# A minibinder against B9 domain-containing protein 2

The target is vertebrate B9 domain-containing protein 2, with this sequence: MAELHVIGQLVGASGFAESGLFCKWDIQAGGAWQLLGGRRQGQTQVDEPQAGDVAYWCHPIDVHFATKGLQGWPRLHLQVWHRDALGRSAPAGYGLVTVPARAGWHRVACGTWRPRGGPRQRLARRLLGGGPALRRPGPALGAAERCRLRTEAAGTVHLQLAVLPRHLARYGVRA

The starting binder has 64 residues: MRERRRRRFIRWLRRMLKRLFRRYSKSDMREIKEELRPTDKDDDPDDDFEQELLELLKEFIKKN

Backbone model:
Amino acid sequence: MAELHVIGQLVGASGFAESGLFCKWDIQAGGAWQLLGGRRQGQTQVDEPQAGDVAYWCHPIDVHFATKGLQGWPRLHLQVWHRDALGRSAPAGYGLVTVPARAGWHRVACGTWRPRGGPRQRLARRLLGGGPALRRPGPALGAAERCRLRTEAAGTVHLQLAVLPRHLARYGVRA
Amino acid sequence: MRERRRRRFIRWLRRMLKRLFRRYSKSDMREIKEELRPTDKDDDPDDDFEQELLELLKEFIKKN
């Protein structure tokens, strides 16, 4: 039986055209992975970048799993959203981070993507500031209909993760 | 502004690590410290996350 601690933060984001950014996150793992502690999902506060296109959240990540094997290794799903002056929210980008397997410190720069939308939606975004959104939220992202979606790159989410795998029986019984 | 968020995160990290470290033996804690030891080039000098985690590990091992 193995354990995995992931301790870190969602530091912030860069390269998004929108302001008023916040991030929803969740960690997906296969059926062999049992949550022992911490939070599997969360949402940052909204940040209004003061200069440039950099948002800064410093949002904590703390999750602890037990597992019987390596199948279904945890992956961190990210949704970056934009809150406008009217209080409306729209997605700005989607990202996926496979939790690094190597023990130690990791600085992760996660590129994001978003649906491009049709010509009318692109024109509306240019004129009105809105944009296309996925009709079905994150859990449906693997559907075959994604083969028909065109996507475009969005900004980058920056993370710092300490990954602590544990195999306690290996050291505690016979040194 | 960013400094305030940084300080708040560091305070949270200290509290979280104290609770977490109570669950581990001294040998587990030494193993964790070694796994987190930097192995190569210097990190960003403005990043306190690695330093705070390592310092709290050292304090906790020394105390217990």
């Amino acid at each position: 039986m193995a354990e995995l601690h992931v301790i870190g933060q969602l530091v912030g984001a860069s390269g998004f055209a929108e302001s008023g950014l916040f991030c929803k996150w969740d960690i997906q793992a296969g059926g062999a992975w049992q949550l022992l502690g911490g939070r599997r999902q969360g949402q940052t506060q909204v940040d209004e970048p003061q200069a440039g296109d950099v948002a800064y959240w410093c949002h904590p990540i703390d999750v602890h799993f037990a597992t019987k094997g390596l199948q279904g290794w945890p992956r961190l799903h990210l949704q970056v959203w934009h809150r406008d002056a009217l209080g409306r929210s729209a997605p700005a980008g989607y990202g996926l981070v496979t939790v690094p397997a190597r023990a130690g410190w990791h600085r992760v720069a996660c590129g994001t993507w978003r649906p491009r939308g049709g010509p009318r939606q692109r024109l509306a975004r240019r004129l009105l500031g809105g944009g296309p959104a996925l009709r079905r939220p994150g859990p449906a992202l693997g559907a075959a209909e994604r083969c028909r979606l065109r996507t475009e790159a969005a900004g980058t989410v920056h993370l710092q993760l300490a990954v602590l795998p544990r195999h306690l029986a290996r050291y505690g019984v016979r040194a | 502004m960013r400094e305030r968020r940084r300080r708040r995160f560091i305070r949270w990290l200290r509290r979280m690590l104290k609770r977490l470290f109570r669950r581990y033996s001294k040998s587990d804690m030494r193993e964790i410290k070694e796994e987190l030891r930097p192995t190569d080039k210097d990190d960003d000098p403005d990043d306190d996350f690695e330093q705070e985690l390592l310092e709290l590990l050292k304090e906790f091992i020394k105390k217990n």

The site lies mainly on target strands. Binder helix 1 runs past target Tyr56, Pro60, Asp62, Ile7 and His5, helix 2 meets target Leu164 and the Ala103–Gly104 loop, and helix 3 rests on target Trp105. All structures here are computed, and every statement about binding derives from those models rather than from measurement.

Each candidate is built on the current lead, the best design so far, and compared with it. Changes are always in the binder.

## The surface between target His5 and Trp105

The first candidate changes leucine 13 to isoleucine, tyrosine 24 to phenylalanine and isoleucine 32 to glutamate. Leu13 grazes target Ile7, Tyr24 hydrogen-bonds to target His5, and Ile32 lies against target Leu164. The prediction is that these changes weaken binding. No reliable pose emerges, and the starting design remains the lead. Placing a charge against a leucine and removing a hydrogen-bonding hydroxyl are both plausible costs, but neither is tested alone.

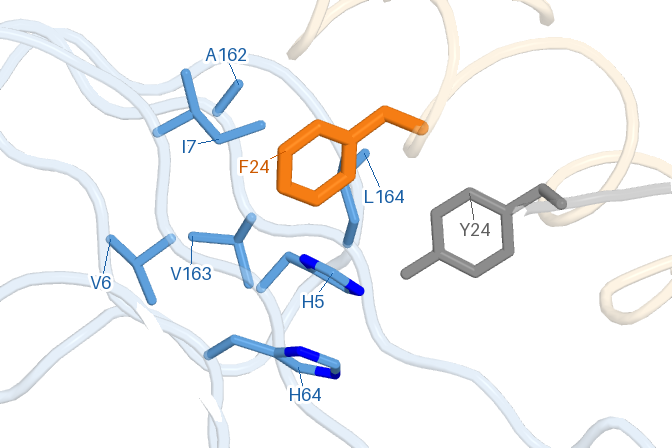
Tyrosine 24 to phenylalanine, overlaid on the starting pose near target His5, Ile7 and Leu164, with the old side chain gray, the new one orange and target residues blue. These views use one predicted model apiece and draw its polar contacts as dashes; only those that persist from model to model count as bonds in the text.

The next candidate changes glutamate 50 to leucine in helix 3, where the glutamate rests on target Trp105. The substitution is predicted to enhance affinity and is carried forward. Leu50 keeps that contact, and binder Asp47 now also touches Trp105. A nonpolar side chain probably covers the indole ring at less cost than a carboxylate, which favors being surrounded by water.

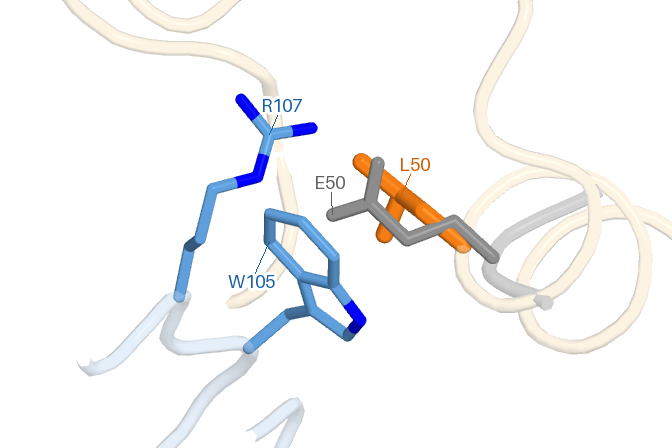
Glutamate 50 to leucine beside target Trp105 and Arg107.

Three changes follow: aspartate 28 to glutamate, threonine 39 to aspartate and leucine 53 to phenylalanine. Asp28 forms a salt bridge with target Arg166, Thr39 has no stable partner, and Leu53 only skims target Ala162. For binding to the target, the set is modelled as beneficial, and it becomes the current lead.

Phe53 spreads over target Gly104, Trp105, Ala162 and Leu164, whereas Glu28 merely brushes Arg166 and His167 and Asp39 stays free. Binder Leu20 gains target Ile7 as binder Phe49 loses it, and binder Phe21 and Tyr24 engage target Leu164. Better filling of a nonpolar patch by the larger ring is a likely explanation, although its contribution is not isolated.

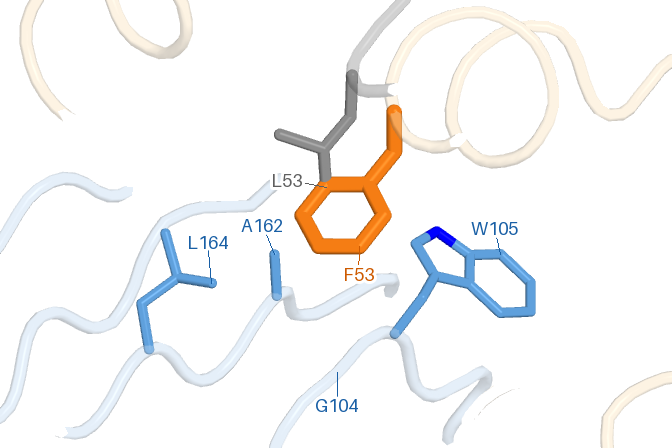
Leucine 53 to phenylalanine among target Gly104, Trp105, Ala162 and Leu164.

## Helices 1 and 2 along the target strands

A single change, tryptophan 12 to phenylalanine, replaces a ring that lies across target Ile7, Pro60 and Asp62. In terms of predicted binding, this is a step backward from the current lead, and it is set aside. Phe12 retains Pro60 and Asp62 but misses Ile7, and the pose shifts. New contacts form, including a salt bridge from binder Arg19 to target Asp62, while binder Leu20 and Phe21 leave target Ile7 and Leu164. The smaller ring seems unable to span the surface that the indole covers.

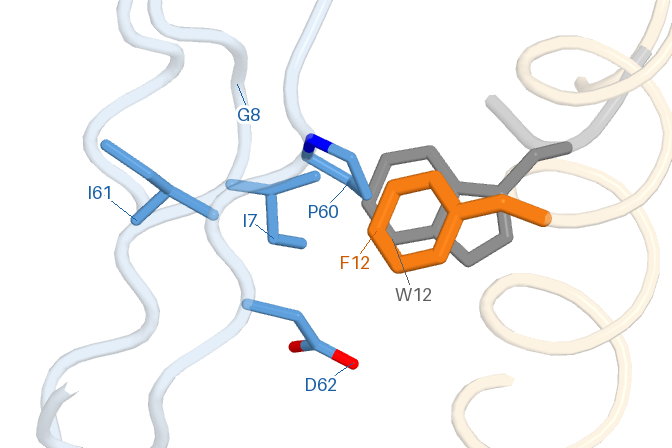
Tryptophan 12 to phenylalanine near target Ile7, Pro60 and Asp62.

Another candidate combines tryptophan 12 to phenylalanine with leucine 17 to phenylalanine and leucine 20 to methionine. In the lead, Trp12 covers the same patch, Leu17 lightly touches target Ile7 and Leu164, and Leu20 contacts both of those and target His5. For this binder, the combination is computed to hinder binding, so the lead stands. The pose shifts much as before, Phe17 finds no lasting contact, and Met20 keeps only Ile7. The added changes apparently do not make up for the smaller ring at position 12.

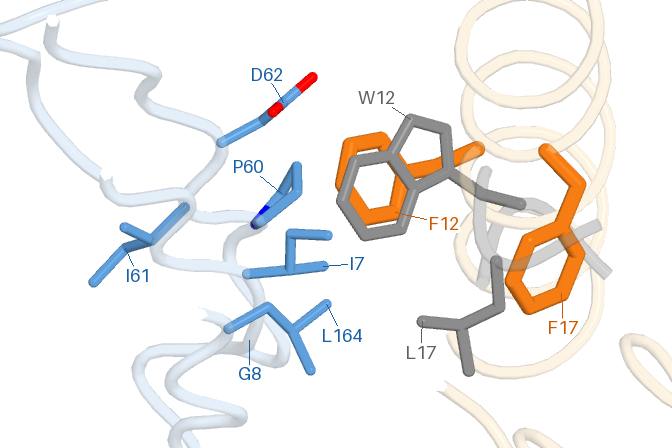
Tryptophan 12 and leucine 17, each to phenylalanine, near target Ile7, Pro60, Asp62 and Leu164.

The following candidate changes methionine 16 to asparagine, leucine 17 to methionine and leucine 36 to alanine. Met16 grazes target Asp62, Leu17 grazes target Ile7 and Leu164, and Leu36 sits on target Gly104 and Trp105. With these changes, the binder is expected to bind about as tightly, and the lead is retained. Ala36 keeps only Gly104 and Asn16 remains marginal, but Met17 and binder Leu13 settle against target Ile7. Small gains and losses in packing may cancel.

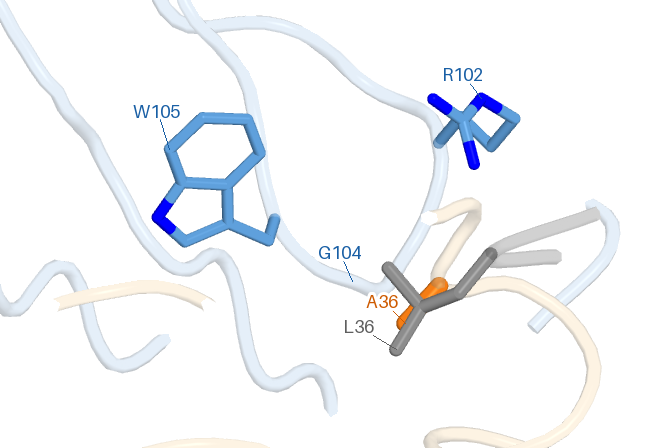
Leucine 36 to alanine beside target Arg102, Gly104 and Trp105.

Next come leucine 13 to asparagine, leucine 17 to tryptophan and leucine 36 to tryptophan. The first two leucines sit at the edge of target Ile7, and the third meets target Gly104 and Trp105. The models suggest that this set greatly weakens binding, and it is dropped. They yield no dependable pose. Two bulky indoles may crowd the interface, or the polar asparagine may disturb the helix's nonpolar face.

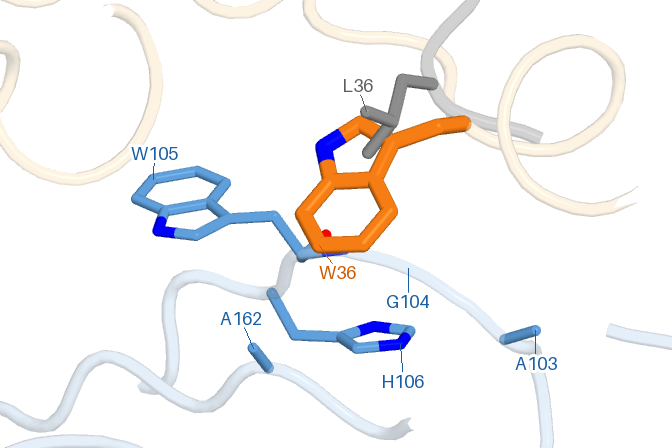
Leucine 36 to tryptophan, overlaid on the lead's pose near target Ala103, Gly104 and Trp105.

## The margins near target Cys58, Arg107 and Arg166

This candidate changes phenylalanine 9 to tyrosine, aspartate 47 to glutamate and leucine 50 to glutamate. Phe9 covers target Gly8, Gln9 and Pro60, and Leu50 rests on target Trp105. Binder Asp47 also touches Trp105, pairs with target Arg107 and hydrogen-bonds to target Gln160. The substitutions are predicted to reduce affinity and are not kept.

Tyr9 adds a hydrogen bond to the backbone of target Gly8, and Glu50 a salt bridge to target Arg107, but Glu47 disengages. The pose shifts, and binder Leu20 and Phe21 lose nonpolar contacts. The result fits the earlier preference for leucine at position 50, though the other changes may contribute.

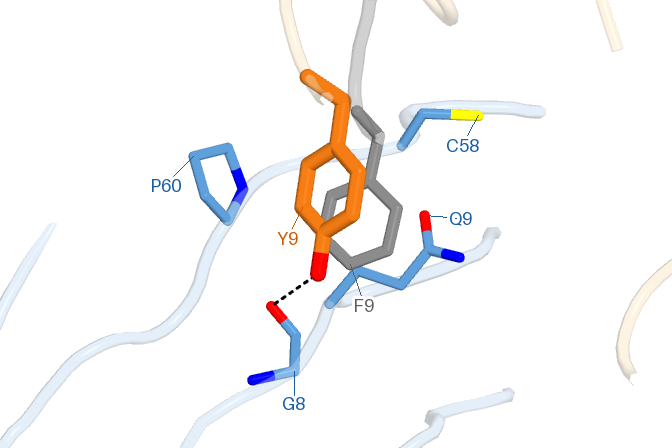
Phenylalanine 9 to tyrosine near target Gly8, Gln9, Cys58 and Pro60.

At the end of helix 1, a candidate changes arginine 23 to leucine. The arginine hydrogen-bonds to target Arg166 through its own backbone. For binding to the target, the change is modelled as harmful, and Arg23 stays. The backbone bond survives, but binder Phe21 and Tyr24 lose their packing against target Leu164, and binder Phe53 leaves target Gly104. The effect appears indirect, and the contacts at position 23 do not explain it.

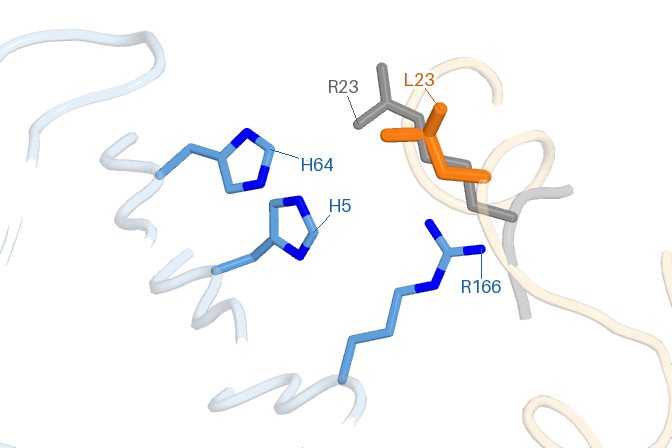
Arginine 23 to leucine near target His5, His64 and Arg166.

Three conservative or polar changes follow: arginine 5 to lysine, glutamate 35 to aspartate and aspartate 43 to glutamine. Arg5 forms a salt bridge with target Asp47, hydrogen-bonds to the backbone of target Tyr56 and touches target Gln45 and Cys58. Glu35 contacts target Arg102 and Ala175, and Asp43 skims target Arg107. In terms of predicted binding, the set is an improvement, and it becomes the current lead.

Lys5 preserves both polar bonds and lies against target Trp57 and Cys58. Asp35 moves to target Ala103, while Gln43 stays peripheral. Binder Phe49 regains target Ile7, although binder Leu20, Phe21 and Tyr24 give up contacts. Lysine supplies the same charge as arginine, but these exchanges reveal no single source of the gain.

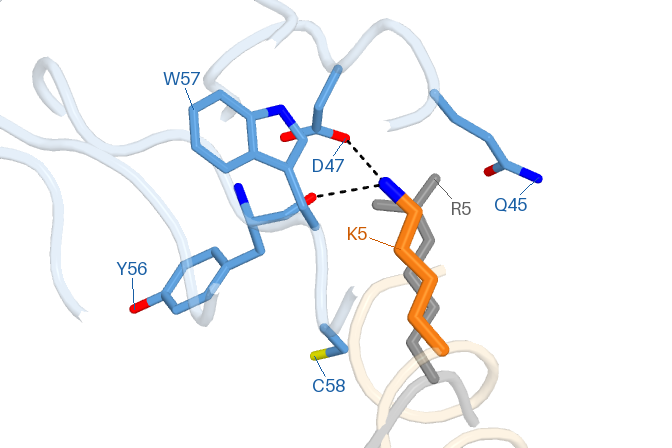
Arginine 5 to lysine among target Gln45, Asp47, Tyr56, Trp57 and Cys58.

The next candidate changes leucine 20 to serine, tyrosine 24 to glutamate and glutamate 28 to tyrosine. Leu20 contacts target His5, Tyr24 now leans on target Arg166, and Glu28 forms a salt bridge with that arginine. For this binder, the set is computed to hinder binding severely, and it is discarded. No convincing pose is obtained. Losing both a nonpolar contact and an established charge pair could be responsible, and offering a glutamate at position 24 does not rescue the design.

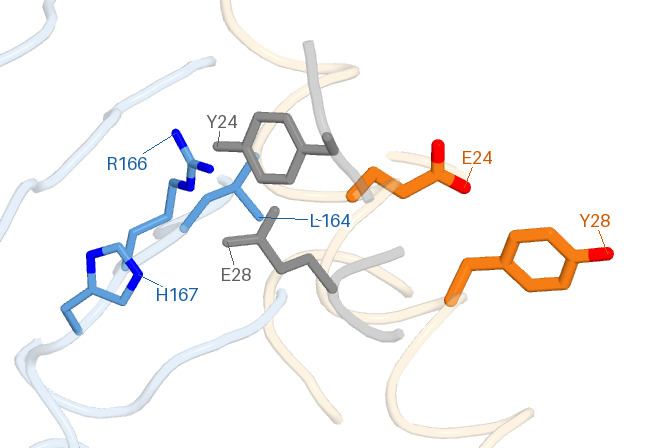
Glutamate 28 to tyrosine and tyrosine 24 to glutamate, overlaid on the lead's pose near target Leu164, Arg166 and His167.

Another set changes tyrosine 24 to leucine, lysine 33 to histidine and aspartate 47 to serine. Tyr24 leans on target Arg166, Lys33 has no regular target contact, and binder Asp47 engages target Trp105, Arg107 and Gln160. With these changes, the binder is expected to bind more tightly, and all are carried forward. Yet Leu24 only brushes Arg166, and neither His33 nor Ser47 holds a target contact. The contacts do not account for the gain, but they suggest that the aspartate's polar bonds are dispensable in this setting.

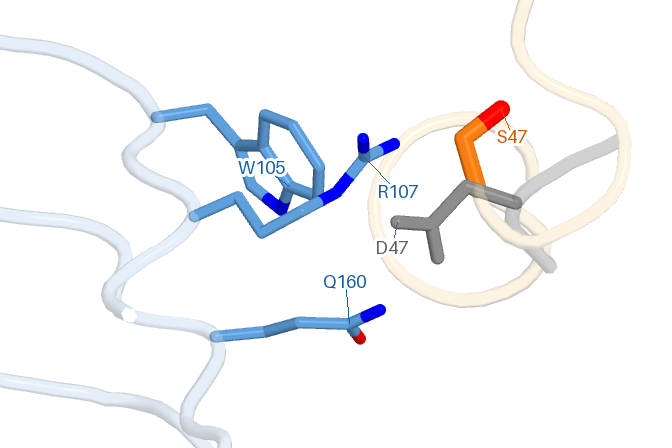
Aspartate 47 to serine near target Trp105, Arg107 and Gln160.

## The helices opposite target Pro60 and Leu164

In helix 1, a candidate changes isoleucine 10 to arginine, tryptophan 12 to phenylalanine and leucine 17 to valine. Ile10 makes no consistent target contact, Trp12 lies on target Pro60 and Asp62, and Leu17 grazes target Ile7. The prediction is that binding weakens sharply, so the lead is unchanged. The pose is too uncertain to assign contacts. The smaller ring is again suspect, and the other changes might disturb the binder's own fold.

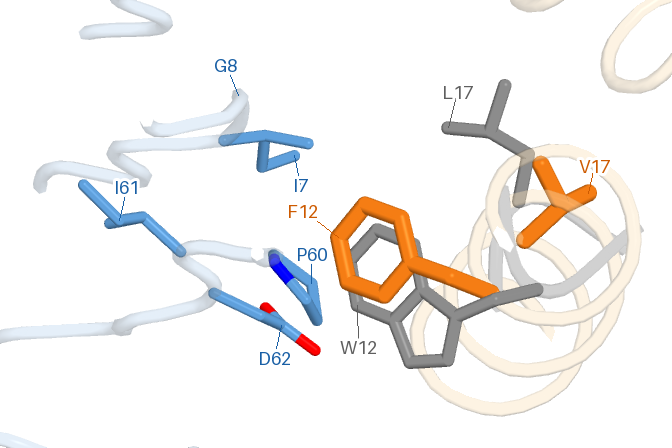
Tryptophan 12 to phenylalanine and leucine 17 to valine near target Ile7, Pro60 and Asp62.

Tryptophan 12 to phenylalanine is then made alone in the current lead, where the indole contacts target Pro60 and Asp62. The substitution is predicted to reduce affinity greatly and is not adopted. Phe12 reaches only Pro60. Binder Phe53 also loses target Ala162, while binder Leu36 gains target Leu164. In two different leads, phenylalanine thus covers less of this patch, which points to the breadth of the ring as the useful property.

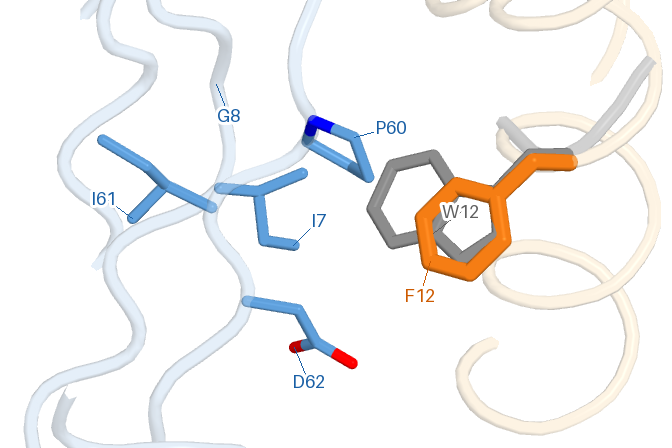
Tryptophan 12 to phenylalanine beside target Ile7, Pro60 and Asp62.

In helix 2, a candidate changes isoleucine 32 to tyrosine, replacing a side chain that rests against target Leu164. For binding to the target, this is modelled as very harmful, and Ile32 is retained. The binder has no well-defined pose. A long ring ending in a hydroxyl probably fits poorly where a compact hydrocarbon meets the leucine, a reading also consistent with the earlier candidate carrying glutamate here.

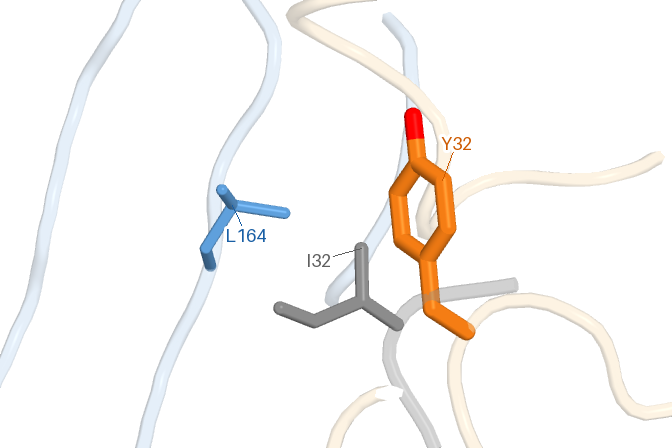
Isoleucine 32 to tyrosine, overlaid on the lead's pose beside target Leu164.

A further candidate changes arginine 14 to glutamate, at a helix 1 position with no persistent target contact. In terms of predicted binding, this is neither a clear gain nor a clear loss, and the lead stands. Glu14 likewise stays away from the target, which probably explains why reversing the charge matters so little.

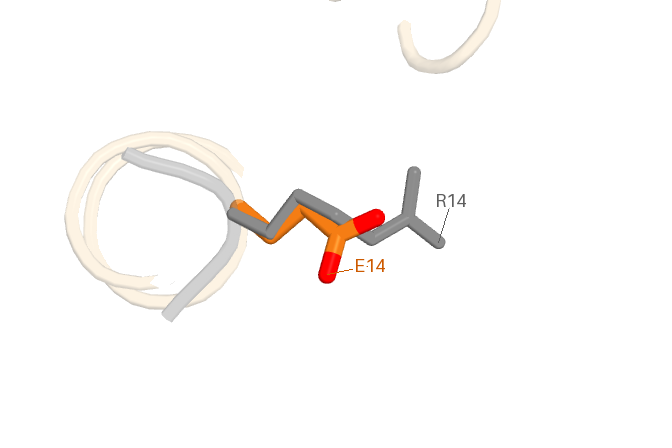
Arginine 14 to glutamate, with no target residue close enough to be drawn.

## The complete interface

The best design is the lead that acquired Leu24, His33 and Ser47, having already gained Lys5, Glu28, Asp35, Asp39, Gln43, Leu50 and Phe53. It is predicted to bind far better than the starting design, with a confidently modelled interface.

Its sequence is: MRERKRRRFIRWLRRMLKRLFRRLSKSEMREIHEDLRPDDKDQDPDSDFLQEFLELLKEFIKKN

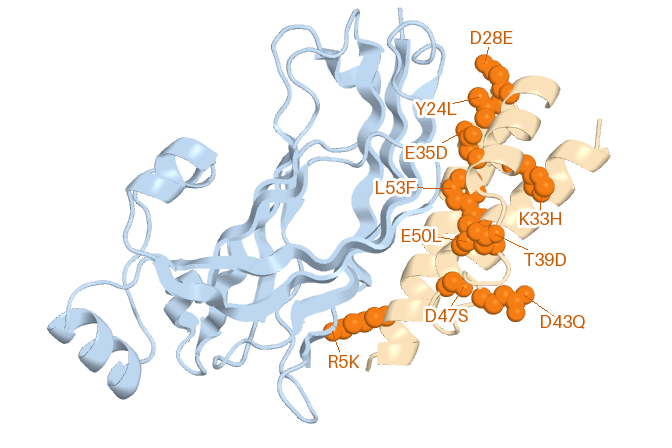
The final complex, with the target pale blue, the binder pale orange and side chains that differ from the start shown as orange spheres.

The predictions favor a broad nonpolar face across the target strands. Single changes give the clearest support to a large indole at binder position 12, over target Pro60 and Asp62, a compact aliphatic residue at 32, against target Leu164, and leucine at 50, on target Trp105. Binder Phe9, Phe49 and Phe53 add aromatic cover around target Ile7, Gly8 and Ala162, with binder Met16, Leu20 and Leu36 alongside, although their individual contributions are not isolated.

At the margins, the favored design places a positive side chain at binder position 5 beside target Asp47 and a negative one at 28 beside target Arg166. It also keeps Arg23, while position 14 accepts either charge.

The models disfavor phenylalanine at binder position 12, leucine at 23, tyrosine at 32 and glutamate at 50. Grouped changes further caution against a charge at 32, paired tryptophans at 17 and 36, and removing Leu20 and Glu28 together. Extra hydrogen bonds and salt bridges do not improve predicted binding in the candidates where the pose shifts and nonpolar packing is lost.